# A minibinder for Rhizopus thioredoxin

An arginine stands out from one helix of Rhizopus thioredoxin, a charged landmark beside a mostly nonpolar surface. This is the target site for a 64-residue helical minibinder. All structures and binding outcomes here come from computer prediction, and none is measured.

Target: MPGFTVPKDAADLNQILNNNKYVVIDFTATWCGPCRMITPILEQLSAKFENVVFVKVDVDELSDIAQEYAVRAMPTLYFMRDGEKVDDIVGANPGAITTKLQNLVA

Starting binder: NKREIVKKLKTADEAFDFIESENYSEAFGKFLLANAEEIDFEGAEFSDEEIFEILMKFLEKLLQ

The arginine is target R36, and binder helix 2 lies against it. Binder helix 3 covers target M37, P40, I41, Q44 and L45, the following loop runs by target A92 to G95, and helix 4 meets target G33 and P34. Every change is made in the binder, and each variant is built on and compared with the best design so far.

## Helices 2 and 3 along the target helix

Variant 1, F to Y at position 16, behaves in the prediction as a binder equivalent to the starting design. Binder F16 rests against target G33, R36 and M37. Tyrosine still leans on the latter two and hydrogen-bonds to the backbone of G33 and M37, perhaps only repaying the cost of burying its hydroxyl. F16 stays.

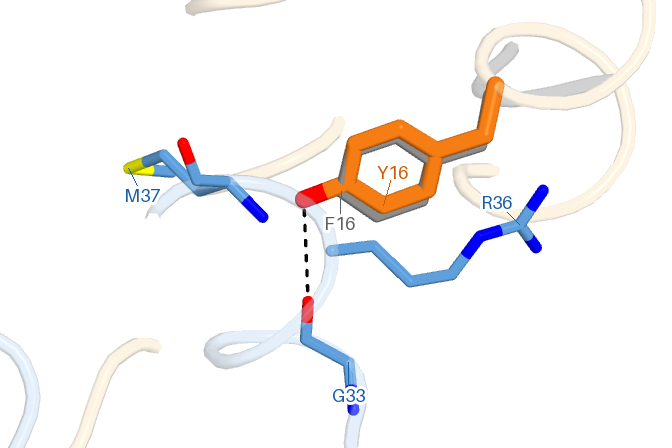
F to Y at position 16 beside target G33, R36 and M37, with the old side chain gray, the new one orange and the target blue. Throughout, dashed lines are the polar contacts of just the one model drawn; the discussion ignores those that don't recur across predictions.

Due to D to L at position 17, the predicted interaction is undermined. Binder D17 forms a salt bridge with target R36, which the uncharged leucine only grazes, and binder F16 also loses target G33. The charge pairing probably helps seat this helix, and D17 stays.

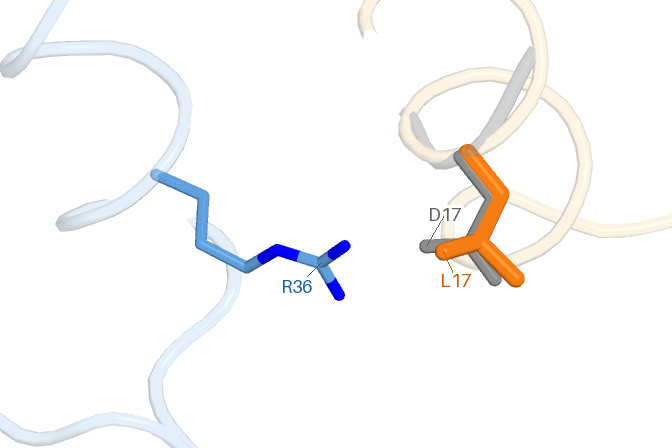
D to L at position 17, with target R36.

If E to A at position 26 is made, the binder is expected to bind the target better. Both side chains merely brush target Q44, so the contacts do not explain the gain, though alanine's liking for helices may contribute. This becomes the best design so far.

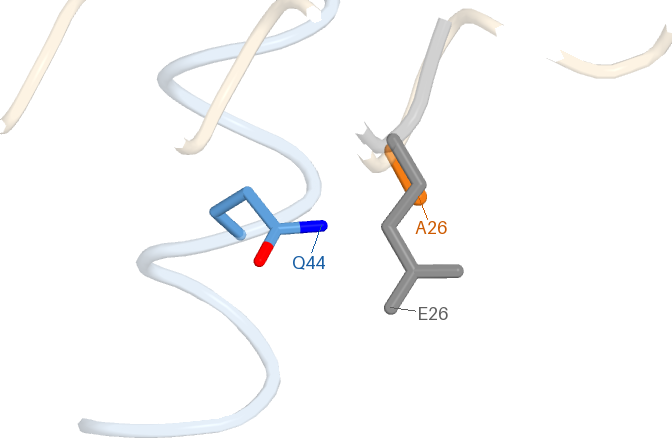
E to A at position 26, with target Q44.

Note: E to R at position 20, with A to S at position 44, is expected to weaken the complex. Binder E20 gives up its salt bridge to target R36, and the new arginine finds no lasting partner. Alanine skims target A92, and serine skims V90 and G91 as well. Facing like charges are a plausible cause, but neither change is isolated, and both are dropped.

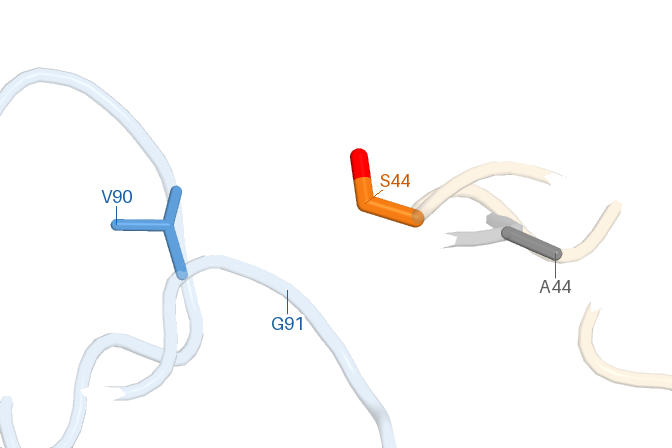
A to S at position 44, with target V90 and G91.

Where F to W at position 28 is made, predicted affinity slips. Tryptophan keeps the phenylalanine's contacts with target M37 and P40 and adds a hydrogen bond to the M37 backbone. Nothing in those contacts accounts for the loss, although the larger ring may fit awkwardly. F28 stays.

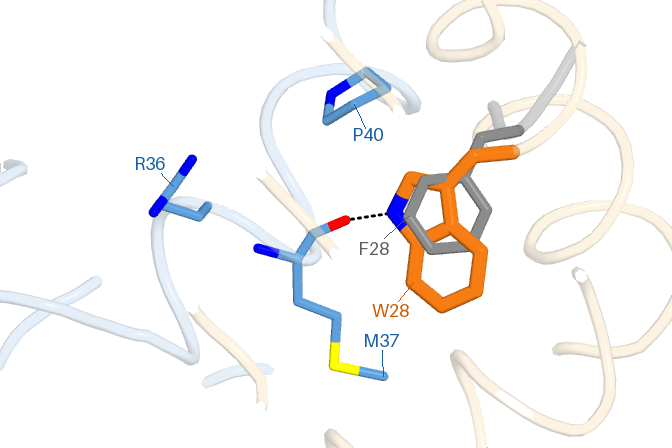
F to W at position 28, with target R36, M37 and P40.

## Helix faces and the loop beside them

I'd call the combination of K to Y at position 30, L to F at 33, E to K at 42 and G to W at 43 a heavy loser for predicted binding. Beforehand, binder K30 lies against target Q44, binder L33 fits among target I41, Q44 and L45, and both loop residues graze target N93. The variant cannot be placed reliably on the target, so crowding by the new rings is only a guess. It is discarded.

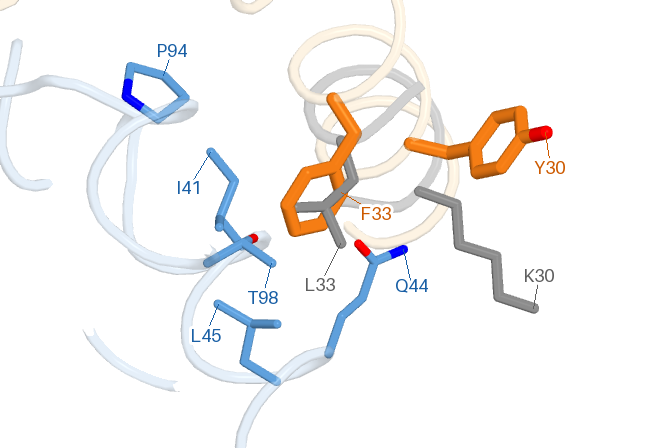
L to F at position 33 and K to Y at 30, with target I41, Q44, L45, P94 and T98.

Variant 7 combines F to W at position 16, A to H at 36, F to T at 41 and I to M at 54, and behaves as a badly compromised binder in the prediction. Tryptophan holds target R36 and M37 but loses G33, and histidine loses the alanine's faint touch on target P94 and G95. Position 41 still skims target N93, while methionine sits closer to target M37. Bulk at 16 or 36 may be the trouble, and none of the changes is kept.

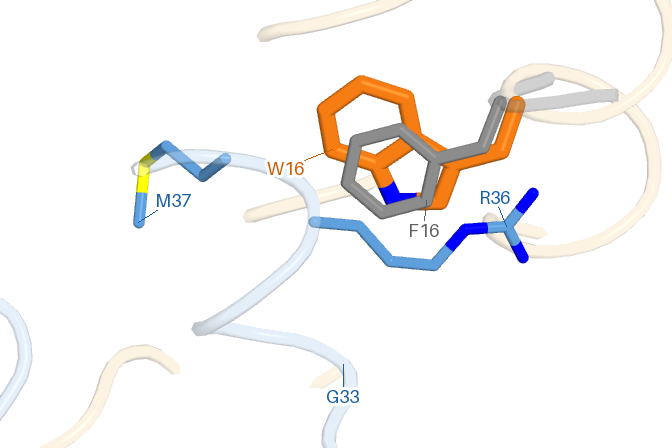
F to W at position 16, with target G33, R36 and M37.

Due to F to A at position 16, L to A at 33, E to D at 42 and I to F at 51, the predicted interaction is severely undermined. No trustworthy bound arrangement emerges. The alanines remove nonpolar bulk from target M37 and I41, which could plausibly cost the fit. Binder I51 had met target G33 and P34, and binder E42 had only brushed target N93. The set is dropped.

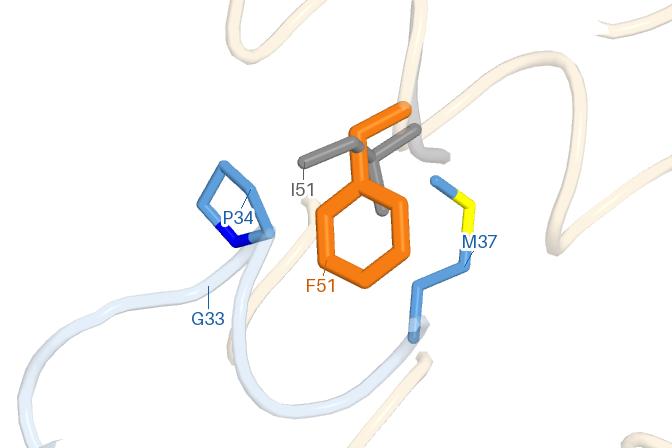
I to F at position 51, with target G33, P34 and M37.

If D to W at position 17, F to V at 28, A to H at 36 and F to Y at 41 are made, the binder is expected to bind far worse. The salt bridge from 17 to target R36 disappears, and valine reaches target P40 but no longer M37. Histidine grazes only target G95, and position 41 shifts its light touch from target N93 to A92. Binder I39 gains target P94, seemingly too little compensation. Nothing carries forward.

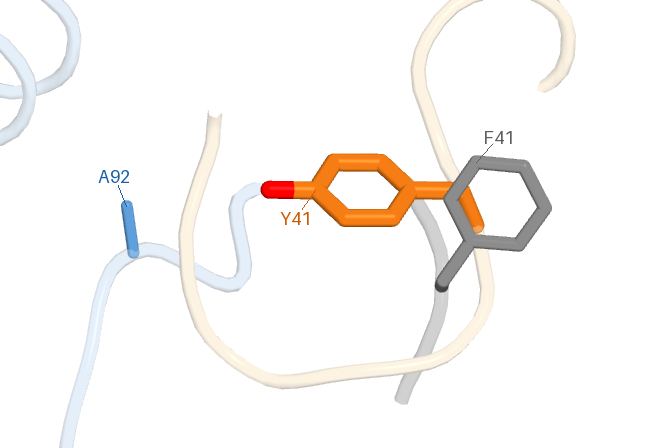
F to Y at position 41, with target A92.

## The loop across target P34 and A92

Note: A to G at position 44, with F to P at position 46, is expected to strengthen the complex. Where alanine only brushed target A92, glycine makes a backbone-to-backbone hydrogen bond with it. Proline keeps the phenylalanine's contact with A92 and trades target M37 for P34, while binder F41 settles onto target M37 and A92. Glycine permits unusual backbone angles and proline restricts them, so together they may shape the loop to this surface. Both enter the best design so far.

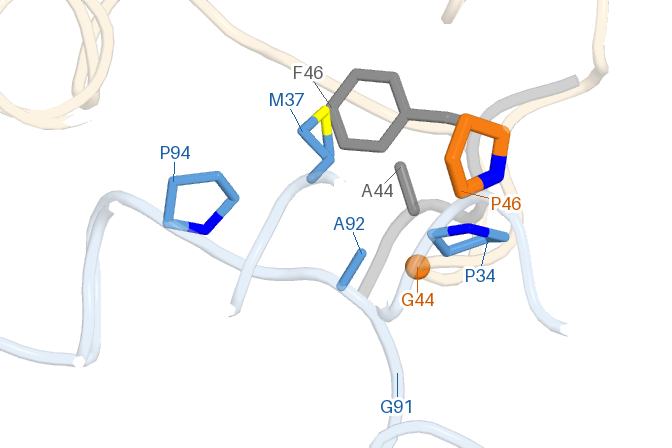
F to P at position 46 and A to G at 44, with target P34, M37, G91, A92 and P94.

Where N to G at position 23, I to L at 39, D to E at 40 and E to M at 45 are made, predicted affinity climbs. Binder E45 had no stable partner, but methionine lies across target P34, P75 and G91, a patch suited to a flexible nonpolar chain. Leucine firms up a faint contact with target P94. Binder P46 gains target M37, while binder F41 lets go of target A92. Positions 23 and 40 hold no lasting contact before or after. The added nonpolar coverage is the likely benefit, though no change is isolated, and all four carry forward.

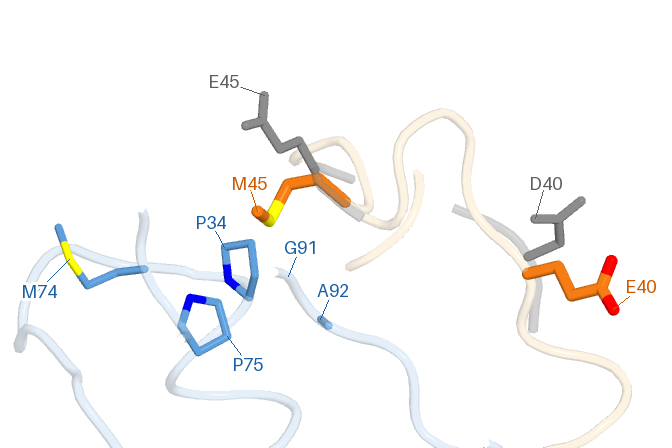
E to M at position 45 and D to E at 40, with target P34, M74, P75, G91 and A92.

## Around target M37 and the rim of the site

I'd call E to H at position 20, F to D at 28, L to E at 32 and A to I at 36, taken together, a heavy loser for predicted binding. The variant has no dependable placement. Binder F28 and L32 had covered target M37, P40 and I41, where acids would be costly to bury. The changes also replace binder E20, paired with target R36, and binder A36, by now snug against target P94. None is kept.

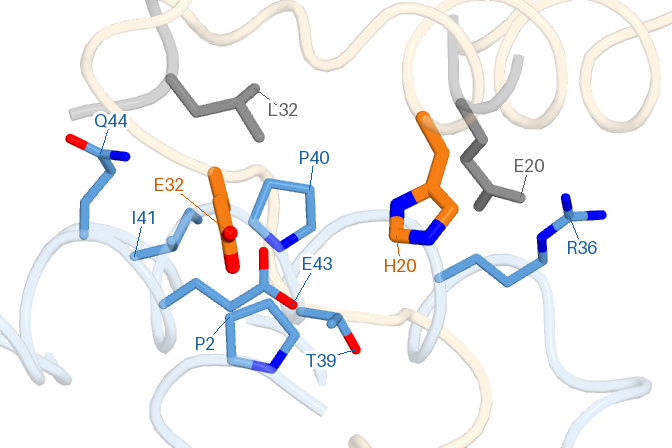
L to E at position 32 and E to H at 20, with the variant laid onto the earlier design's pose near target R36, P40, I41 and Q44.

Variant 13, I to T at position 51, behaves as a compromised binder in the prediction. Isoleucine covers target G33 and P34, whereas the smaller, more polar threonine leaves them for target M37. That end of the target helix seems to prefer nonpolar cover, and I51 stays.

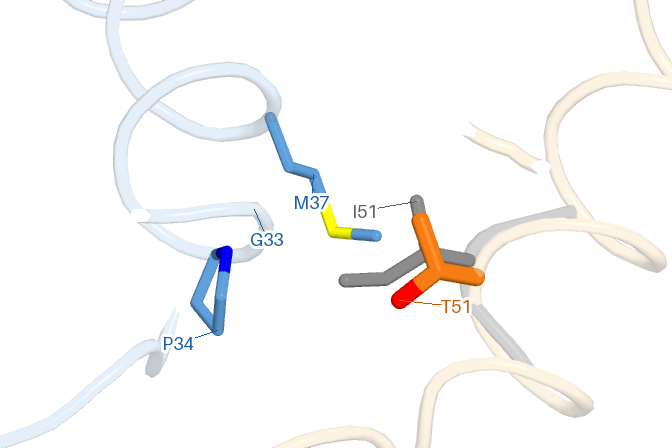
I to T at position 51, with target G33, P34 and M37.

Due to F to M at position 16 and P to G at position 46, the predicted interaction is severely undermined. Methionine keeps target R36 but loses G33 and M37. Glycine gives up target M37 and A92 and only grazes P34, and binder M45 comes off target P34 and P75. Binder F41 gains target A92 and binder I51 gains target M37, apparently without making up for the missing rings. Both changes are dropped.

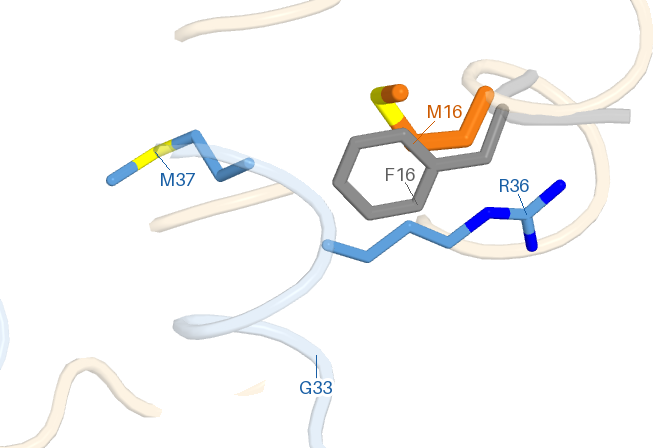
F to M at position 16, with target G33, R36 and M37.

If F to W at position 41 is made, the binder is expected to bind about equally well. The larger ring keeps target M37 and reaches A92 and P94, but binder P46 loses target M37. Gain and loss may cancel, and F41 stays.

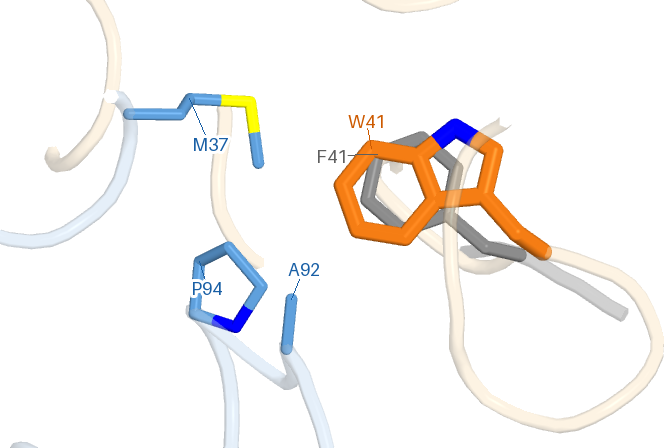
F to W at position 41, with target M37, A92 and P94.

Note: A to N at position 26, with I to V at position 54, is expected to weaken the complex. A faint touch on target Q44 becomes a hydrogen bond involving the backbone, while valine loses the isoleucine's slight reach to target M37. Asparagine's poor fit in helices or lost bulk at 54 could be responsible. Neither is kept.

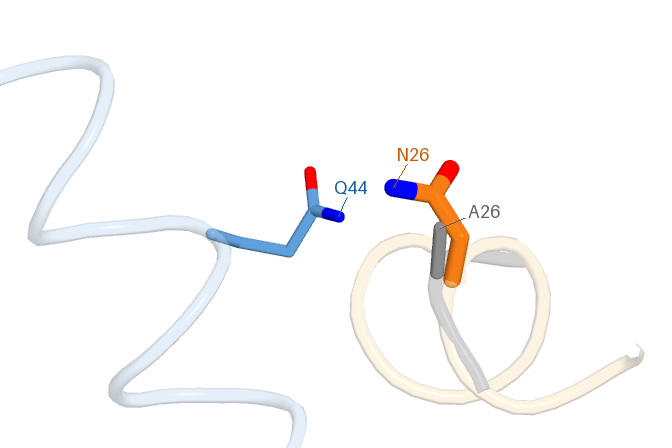
A to N at position 26, with target Q44.

Where F to M at position 16, A to S at 26, F to Y at 28 and I to L at 51 are made, predicted affinity falls steeply. Methionine again holds only target R36, tyrosine keeps target P40 but loses M37, and leucine retains target G33 while swapping P34 for M37. Serine hydrogen-bonds to target Q44, which seems a poor exchange for the lost aromatic contacts. The variant is set aside.

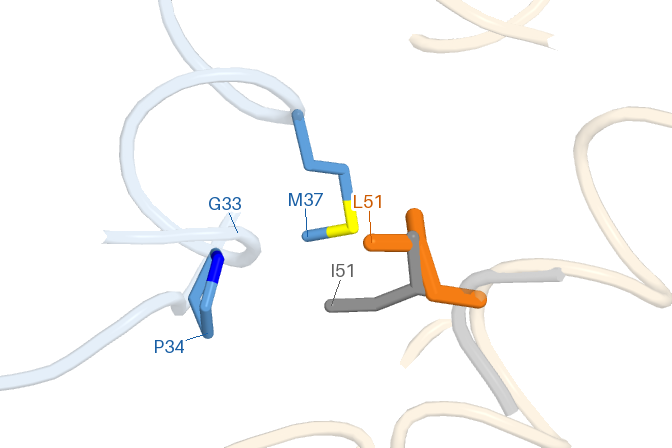
I to L at position 51, with target G33, P34 and M37.

I'd call D to E at position 13, K to V at 30, L to M at 39 and F to V at 41, taken together, a loser for predicted binding. Glutamate keeps the charge but loses the salt bridge to target R36, suggesting that length matters. Position 30 still meets target Q44, but 39 loosens from target P94 and 41 leaves target M37. Binder M45 also loses target P34 and P75, and binder P46 loses target M37. These changes are dropped.

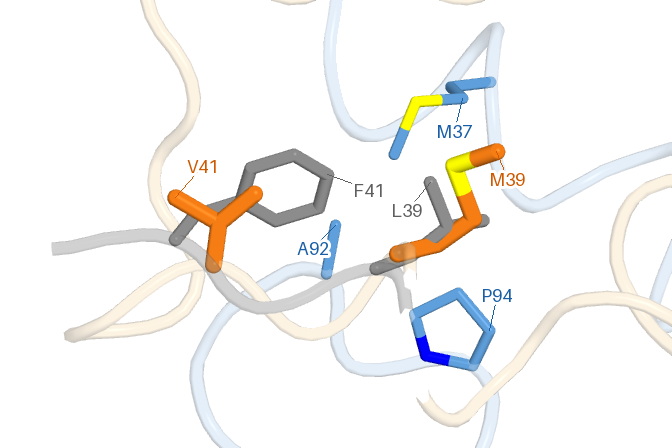
F to V at position 41 and L to M at 39, with target M37, A92 and P94.

Variant 19, E to Q at position 20, behaves in the prediction as a binder equivalent to the best design so far. A hydrogen bond to target R36 replaces the salt bridge, so a neutral acceptor appears sufficient here. E20 stays.

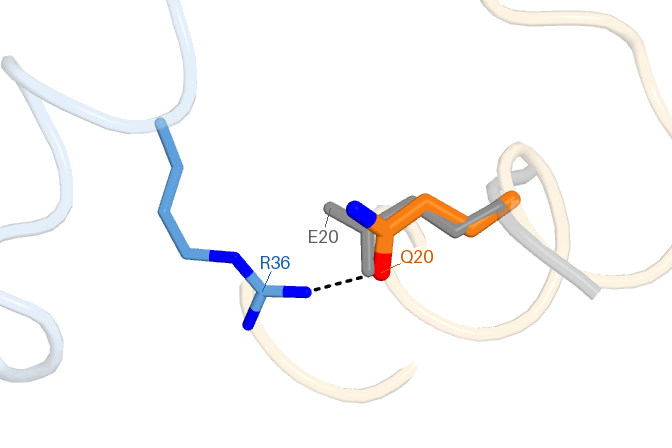
E to Q at position 20, with target R36.

## The whole interface

The best design overall is variant 11, which also inherits the changes of variants 3 and 10. It is predicted to bind far better than the starting design, with a confidently modelled interface.

Final binder: NKREIVKKLKTADEAFDFIESEGYSAAFGKFLLANAEELEFEGGMPSDEEIFEILMKFLEKLLQ

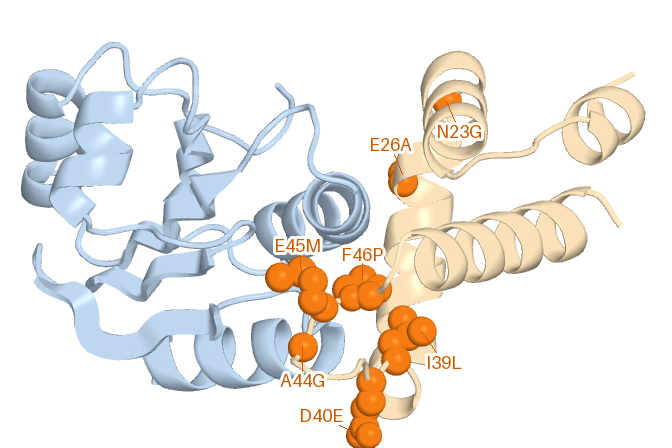
The final complex, with the target pale blue, the binder pale orange and side chains that differ from the start as orange spheres.

The predictions favor meeting target R36 with binder aspartates at 13 and 17, and glutamate or glutamine at 20. Along the nonpolar face of the target helix, they favor binder F16 (or tyrosine) over target G33 and M37, binder F28 over target M37 and P40, binder L32 and L33 against target I41, and binder I51 on target G33 and P34. Near target Q44, binder K30 supplies the contact, and alanine is preferred at 26.

In the binder loop, they favor G44 for a backbone bond to target A92, M45 and P46 around target P34, L39 joining the helix's small A36 at target P94, and a large aromatic at 41 on target M37. Much of this support comes from changes made in groups.

The predictions disfavor leucine at 17, tryptophan at 28 and threonine at 51. Less directly, they warn against a positive charge facing target R36, acids on the nonpolar face and removing the rings at 16 or 46. Extra hydrogen bonds alone bring no predicted gain at 16 or 28, so nonpolar side chains that fit closely appear the better choice around target M37.